Client: My target is the HalOD1 output domain-containing protein from Halomicroarcula marina, possibly just one domain of it: MATEDADAELSLPHPISGSWSPVTSPTVTLVETIAEAIGRETEAMPPLADAIDPDALDALLSRRYGENGDGLSVSFNYDGLRVTLDTDGYLYVQSRTGTDG

The starting design is a 90-residue minibinder: MSEKVKEFLKDVNEFLDKWAKNKGKLSFKEIKGTSRKPPTVEGSELIMTFRDKDGKILFRIIVDEEGTIWFLKPDGSLFKNFKELLEELQ

Computed backbone of the complex, before any changes:
């Protein structure tokens, strides 16, 4: 116990990977994917807007979704998690330390 | 290719400006002549990695906990400023 963050930040026992498409948006997909993985309702998740502007991120990634040529990936902290989204439609989420323990 | 990259960087600049206003602590300044060191890529608050069609890293933009923006070459060294970055993408 003693060393856990008292604020109970989000964590994952193992990294998760998934995909997004413009039909749902990257940020909605992200929150839904994490919520399912940890057994929470999406309405109980910390607001993504506290970590990153979700409309701006959606616009940036969706404009270039599946485009041939140069690609972009964005990584940021969402509560206790590290999130990566890219313009090829991949998402990857892990605890910020990147390891169990 | 440079037209798509320039449009992309415009979108990135708009995104970073909104990020700064949301956090309330950023001033978008060129990093030049500073004695400060960038954080590790993994230790950054925000990482944007730009890749070519083969997956090779072209450059990164990272933002640290203090809100400072750093422009990194693939080898981890710094671009002198935003203008140097734009010139290398032409």
């Amino acid at each position: 116990m003693a060393t856990e963050d008292a604020d109970a930040e989000l964590s994952l026992p193992h990294p998760i990977s998934g995909s997004w498409s413009p039909v749902t948006s990257p940020t909605v997909t992200l929150v839904e994917t994490i919520a399912e993985a940890i057994g929470r309702e999406t309405e109980a998740m910390p607001p993504l807007a506290d970590a990153i502007d979700p409309d701006a991120l959606d616009a940036l990634l969706s404009r270039r979704y599946g485009e041939n040529g140069d690609g972009l990936s964005v990584s940021f902290n969402y509560d206790g998690l590290r999130v990566t989204l890219d313009t090829d439609g991949y998402l990857y989420v892990q605890s910020r330390t990147g390891t169990d323990g | 290719m440079s037209e798509k990259v320039k449009e992309f960087l415009k979108d990135v600049n708009e995104f970073l400006d909104k990020w700064a206003k949301n956090k309330g602590k950023l001033s978008f300044k060129e990093i030049k002549g500073t004695s400060r060191k960038p954080p590790t890529v993994e230790g950054s608050e925000l990482i944007m990695t730009f890749r070519d069609k083969d997956g090779k890293i072209l450059f990164r933009i990272i933002v640290d906990e203090e809100g400072t923006i750093w422009f990194l070459k693939p080898d981890g060294s710094l671009f002198k400023n935003f203008k140097e970055l734009l010139e290398e993408l032409q």

How does it sit on the target?

Consultant: All structures and binding changes here come from computational modelling, not measurement. The binder's first strand pairs with a target strand, its Ile47, Thr49 and Arg51 making backbone hydrogen bonds with target Ser75, Ser73 and Gly71. On the binder's first helix, Phe15 nestles among target Ile52, Ala56, Leu57 and Leu60, Phe8 meets target Leu72, and Trp19 rests on target Ile52. Binder Glu7 and Asp11 form salt bridges with target Arg63. This is our first template, meaning the best design so far, on which new substitutions are made.

Client: What happens with p.Asp11Pro and p.Glu45Gln?

Consultant: Predicted affinity holds about level, and the template stays. Binder Pro11 still touches target Arg63, but the salt bridges from positions 11 and 7 disappear. Binder Gln45, like the glutamate, only grazes the target. New packing of binder Met48 against target Leu60 may offset the losses.

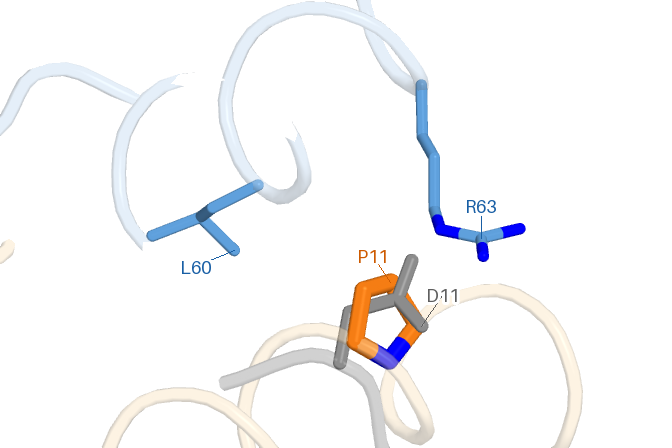
The p.Asp11Pro site with target Leu60 and Arg63, showing the old side chain in gray, the new in orange and target residues in blue. The close-ups each come from a single predicted structure, whose polar contacts are dashed; the discussion ignores those that don't recur across predictions.

Client: And p.Lys23Glu with p.Ile61Arg?

Consultant: Predicted affinity falls sharply. Binder position 23 loses its hydrogen bond to the target Asp50 backbone, the pose shifts, and binder Phe15 leaves target Ile52. Position 61 has no stable target contact either way. The charge reversal or a disturbed binder fold could be responsible.

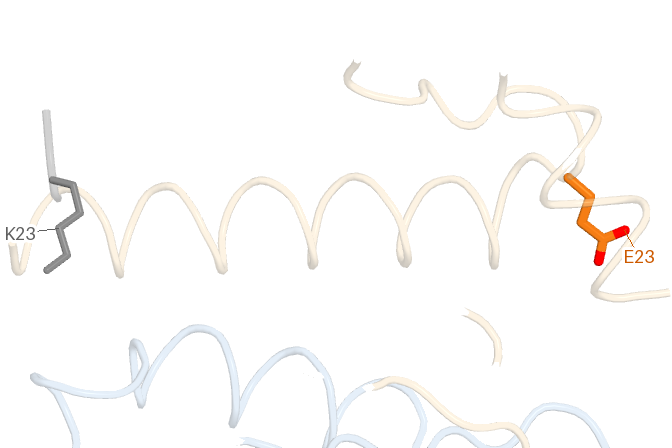
The p.Lys23Glu site, with the old binder overlaid on the new pose.

Client: What about p.Asn13Leu and p.Glu45Asp?

Consultant: Predicted affinity rises, and this design becomes the template. The effect seems indirect, since binder position 13 still makes no lasting contact and 45 still only brushes the target. Elsewhere, binder Lys4 bonds to the target Arg64 backbone, and binder Val5 and Phe8 reach target Tyr65 and Leu60, although Glu7 loses its salt bridge.

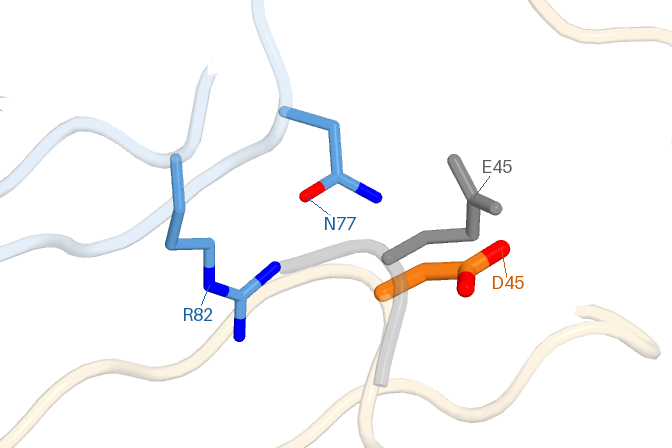
The p.Glu45Asp site beside target Asn77 and Arg82.

Client: How do p.Ala20Asp and p.Met48Ile fare?

Consultant: They bring a fall in predicted affinity. Binder Met48 lies against target Leu72 and Val74, whereas isoleucine scarcely reaches target Ser73 and Val74. The shorter, branched side chain may fill this space poorly, though binder Asp20, which has no steady partner, could also contribute.

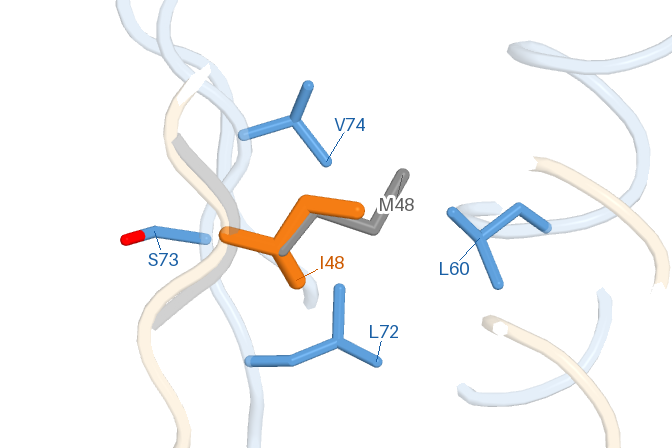
The p.Met48Ile site with target Leu60, Leu72, Ser73 and Val74.

Client: What do p.Gly43Glu and p.Thr49Val do?

Consultant: Predicted affinity falls. Binder Val49 keeps the backbone bond to target Ser73, and position 43 remains without a stable contact, so neither site explains it directly. Elsewhere, binder Ile47 stops packing against target Ser75, and binder Lys4 loses its bond to target Arg64.

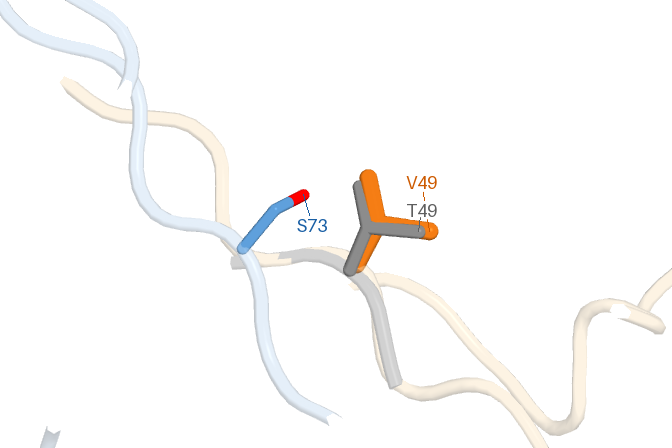
The p.Thr49Val site beside target Ser73.

Client: And p.Ser44Tyr together with p.Phe50Arg?

Consultant: There is a large fall in predicted affinity. Binder Tyr44 retains the backbone bond to target Arg82. Binder Arg50 stays against target Tyr65 but exchanges packing on target Leu72 for a salt bridge with Asp70. The recently gained contacts of binder Lys4, Val5 and Phe8 vanish. This design alone cannot separate the two substitutions.

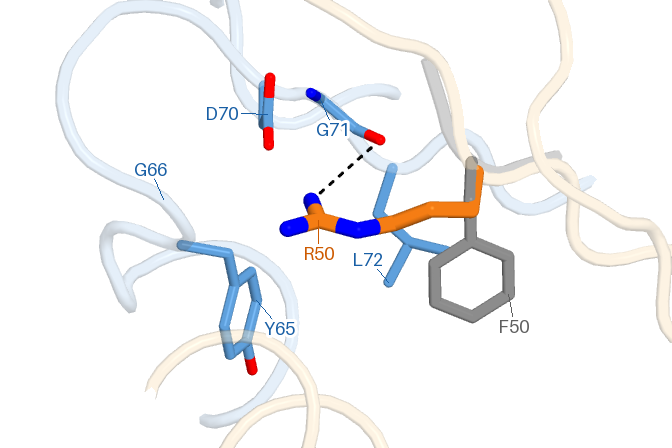
The p.Phe50Arg site with target Tyr65, Asp70 and Leu72.

Client: And p.Leu9Ala together with p.Phe50Arg?

Consultant: Predicted affinity rises, so both join the template. Here binder Arg50 keeps phenylalanine's contact with target Leu72 while forming a salt bridge with Asp70 and a hydrogen bond to the Tyr65 backbone. Its greasy stem and charged tip plausibly suit this border between a hydrophobic patch and an acidic loop residue. Binder Asp11 also bonds to target Tyr65, and binder Trp19 reaches target Phe76. Position 9 has no stable contact before or after. The contrast with the previous design suggests that the accompanying substitution matters.

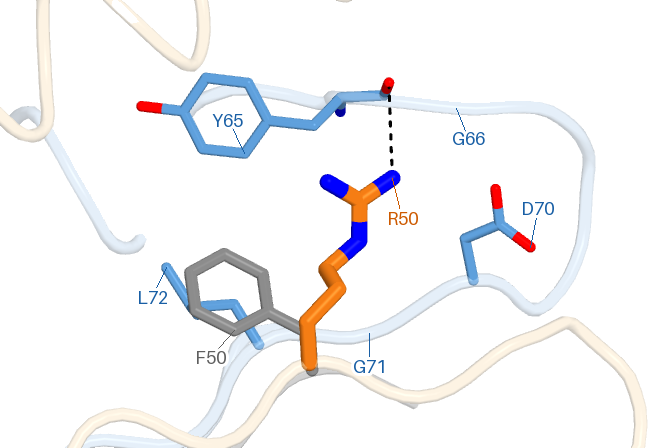
The p.Phe50Arg site among target Tyr65, Gly66, Asp70, Gly71 and Leu72.

Client: What comes of p.Ala20Asp and p.Ile47Tyr?

Consultant: The design's predicted affinity falls. Binder Tyr47 preserves the backbone pairing with target Ser75 but loses isoleucine's packing there, and binder Trp19 parts from target Phe76. Binder Asp20 again finds no partner. Isoleucine's compact, strand-favoring shape may fit better than a ring.

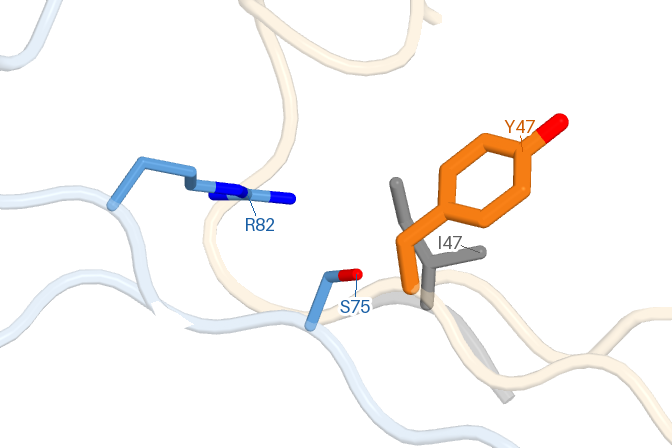
The p.Ile47Tyr site with target Ser75 and Arg82.

Client: How about p.Phe8Val and p.Lys23Gly?

Consultant: Predicted affinity falls steeply. Binder Phe8 lies against target Tyr65 and Leu72, while valine touches target Arg64 instead. Binder Gly23 gives up lysine's hydrogen bond to the target Ala51 backbone. Both losses could matter, as could glycine's tendency to loosen helices.

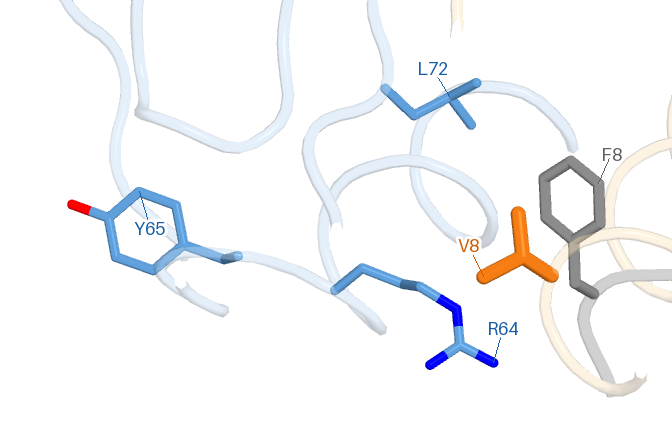
The p.Phe8Val site with target Arg64, Tyr65 and Leu72.

Client: What if p.Ala20Asp is paired with p.Gly43Glu?

Consultant: Predicted affinity is essentially unchanged, and neither is kept. Neither position engages the target before or after. Binder Lys18 gains target Ala56, while binder Trp19 loses target Phe76. This tolerance hints that the earlier falls involving these substitutions owe more to their partners at 47, 48 and 49, though the latter two sit on an older template.

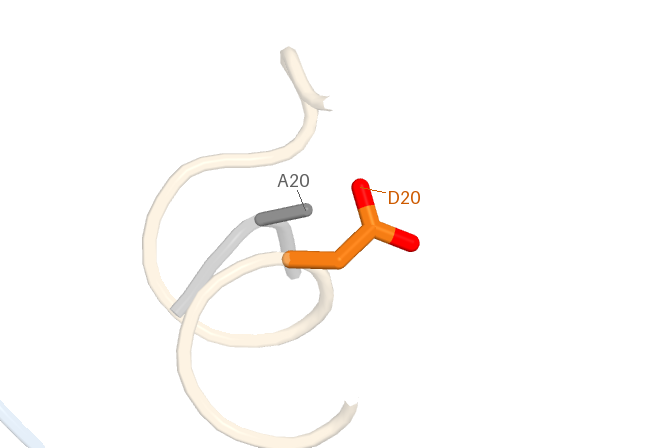
The p.Ala20Asp site, with no target residue near enough to draw.

Client: And p.Phe8His with p.Arg50His?

Consultant: Predicted affinity falls a long way. Both histidines touch target Leu72, but binder His8 trades target Tyr65 for Arg64, and binder His50 lacks arginine's links to target Asp70 and Tyr65. Histidine is more polar than phenylalanine, shorter than arginine and mostly neutral, so it may replace neither well.

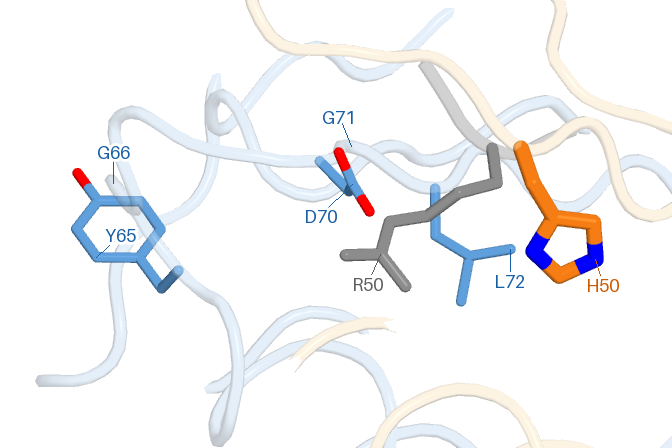
The p.Arg50His site with target Tyr65, Asp70 and Leu72.

Client: What is the effect of p.Lys18Arg and p.Leu46Tyr?

Consultant: A fall in predicted affinity. Binder Arg18 keeps target Asp53 and adds Ala56, and binder Tyr46 presses against target Ile52 and Val74, whereas leucine only skims the target strand. However, binder Trp19 loses both target Ile52 and Phe76. The new ring may crowd the tryptophan out, so added contacts can come at a price.

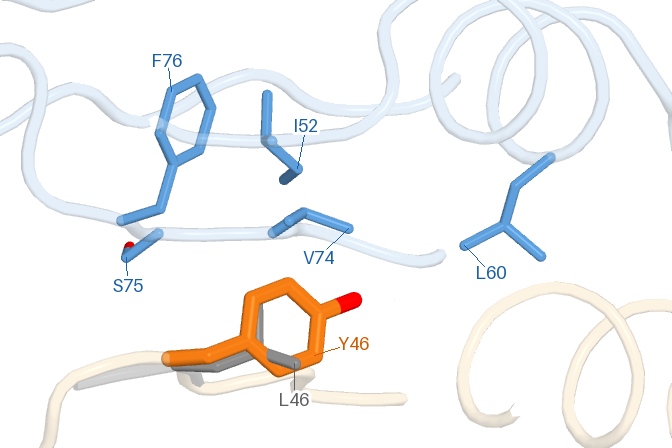
The p.Leu46Tyr site with target Ile52, Val74 and Phe76.

Client: How does the design with p.Phe8Ala and p.Lys23Gln do?

Consultant: Its predicted affinity falls heavily. Neither new residue holds the target, so Phe8's packing and Lys23's hydrogen bond are gone. The binder shifts, bringing its Leu13 onto target Ala56 and Leu60 and breaking the salt bridges to target Arg63. Each design replacing Phe8 scores far lower, suggesting an anchor, although each carries a second substitution.

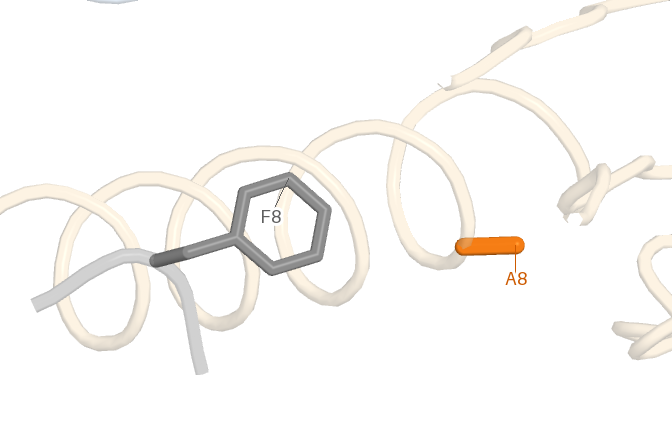
The p.Phe8Ala site, with the old binder superimposed on the new pose.

Client: What about p.Asn22His and p.Arg51Lys?

Consultant: Predicted affinity hardly moves, leaving the template as it is. Binder His22 keeps the hydrogen bond to the target Ala49 backbone and adds contact with target Ile52 and Asp53, without evident benefit. Binder position 51 pairs with target Gly71 through its backbone, which lysine can supply as readily as arginine.

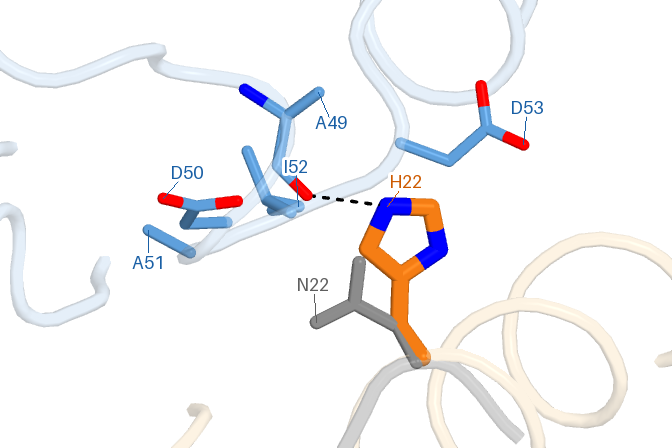
The p.Asn22His site with target Ala49, Ile52 and Asp53.

Client: And p.Lys23Asn with p.Arg50Phe?

Consultant: With these, predicted affinity falls. Binder Asn23 maintains the bond to the target Ala51 backbone. Binder Phe50 still meets target Leu72 but cannot make arginine's polar links to target Asp70 and Tyr65. That supports a role for Arg50 without isolating it.

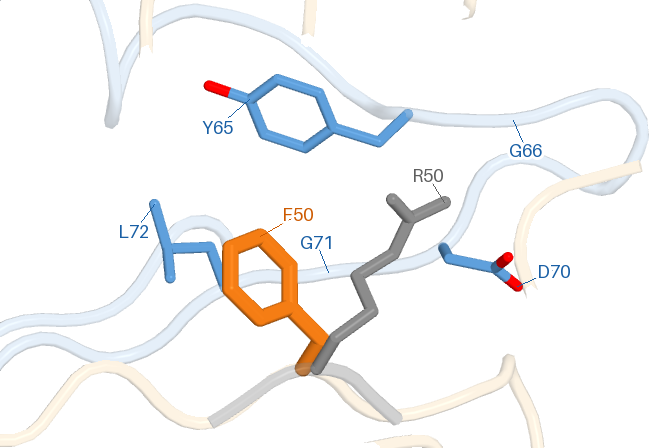
The p.Arg50Phe site with target Tyr65, Asp70 and Leu72.

Client: What happens with p.Phe15Tyr and p.Lys18Glu?

Consultant: Predicted affinity falls sharply. Binder Tyr15 retains target Ala56, Leu57 and Leu60 but loses Ile52, and binder Glu18 drops lysine's contact with target Asp53. A hydroxyl may be unwelcome in that hydrophobic patch, and glutamate may be repelled by the aspartate.

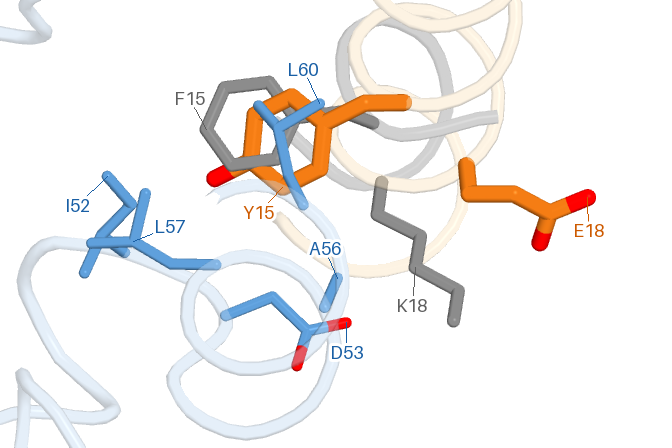
The p.Phe15Tyr and p.Lys18Glu sites with target Ile52, Asp53, Ala56, Leu57 and Leu60.

Client: Which design is best overall?

Consultant: The template carrying p.Leu9Ala, p.Asn13Leu, p.Glu45Asp and p.Phe50Arg. Its predicted affinity is far above the start's, and its interface is modelled with confidence. Its sequence is: MSEKVKEFAKDVLEFLDKWAKNKGKLSFKEIKGTSRKPPTVEGSDLIMTRRDKDGKILFRIIVDEEGTIWFLKPDGSLFKNFKELLEELQ

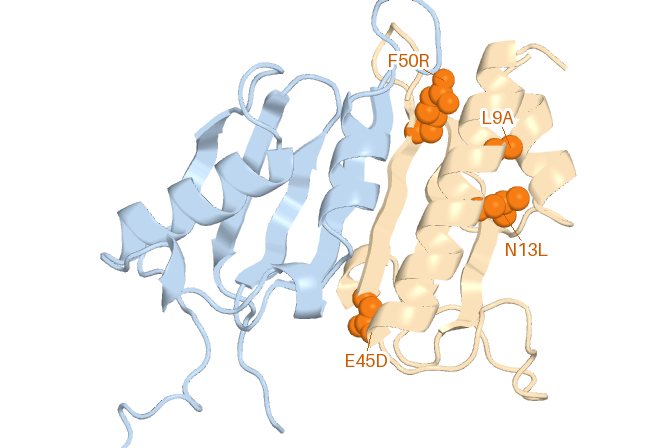
The whole final complex, with the target pale blue, the binder pale orange and side chains that differ from the start as orange spheres.

Client: So what does this target want from a binder?

Consultant: The predictions favor an aromatic helix face beside a paired strand. On the binder helix, that means Phe8 against target Tyr65 and Leu72, Phe15 in the patch from target Ile52 to Leu60, and Trp19 on target Ile52 and Phe76. Around them sit acids at binder positions 7 and 11 for target Arg63, lysine at 18 near target Asp53, and hydrogen-bond donors at 22 and 23 for the target backbone.

On the binder strand, they favor backbone pairing at 47, 49 and 51, keeping Ile47, Met48 and Thr49, and arginine at 50, in the company of Ala9, to span target Leu72 and Asp70. They disfavor designs with smaller or more polar residues at binder position 8, tyrosine at 15, 44, 46 or 47, or glutamate at 18 or 23. Because the substitutions come in pairs, each single-position preference remains an inference.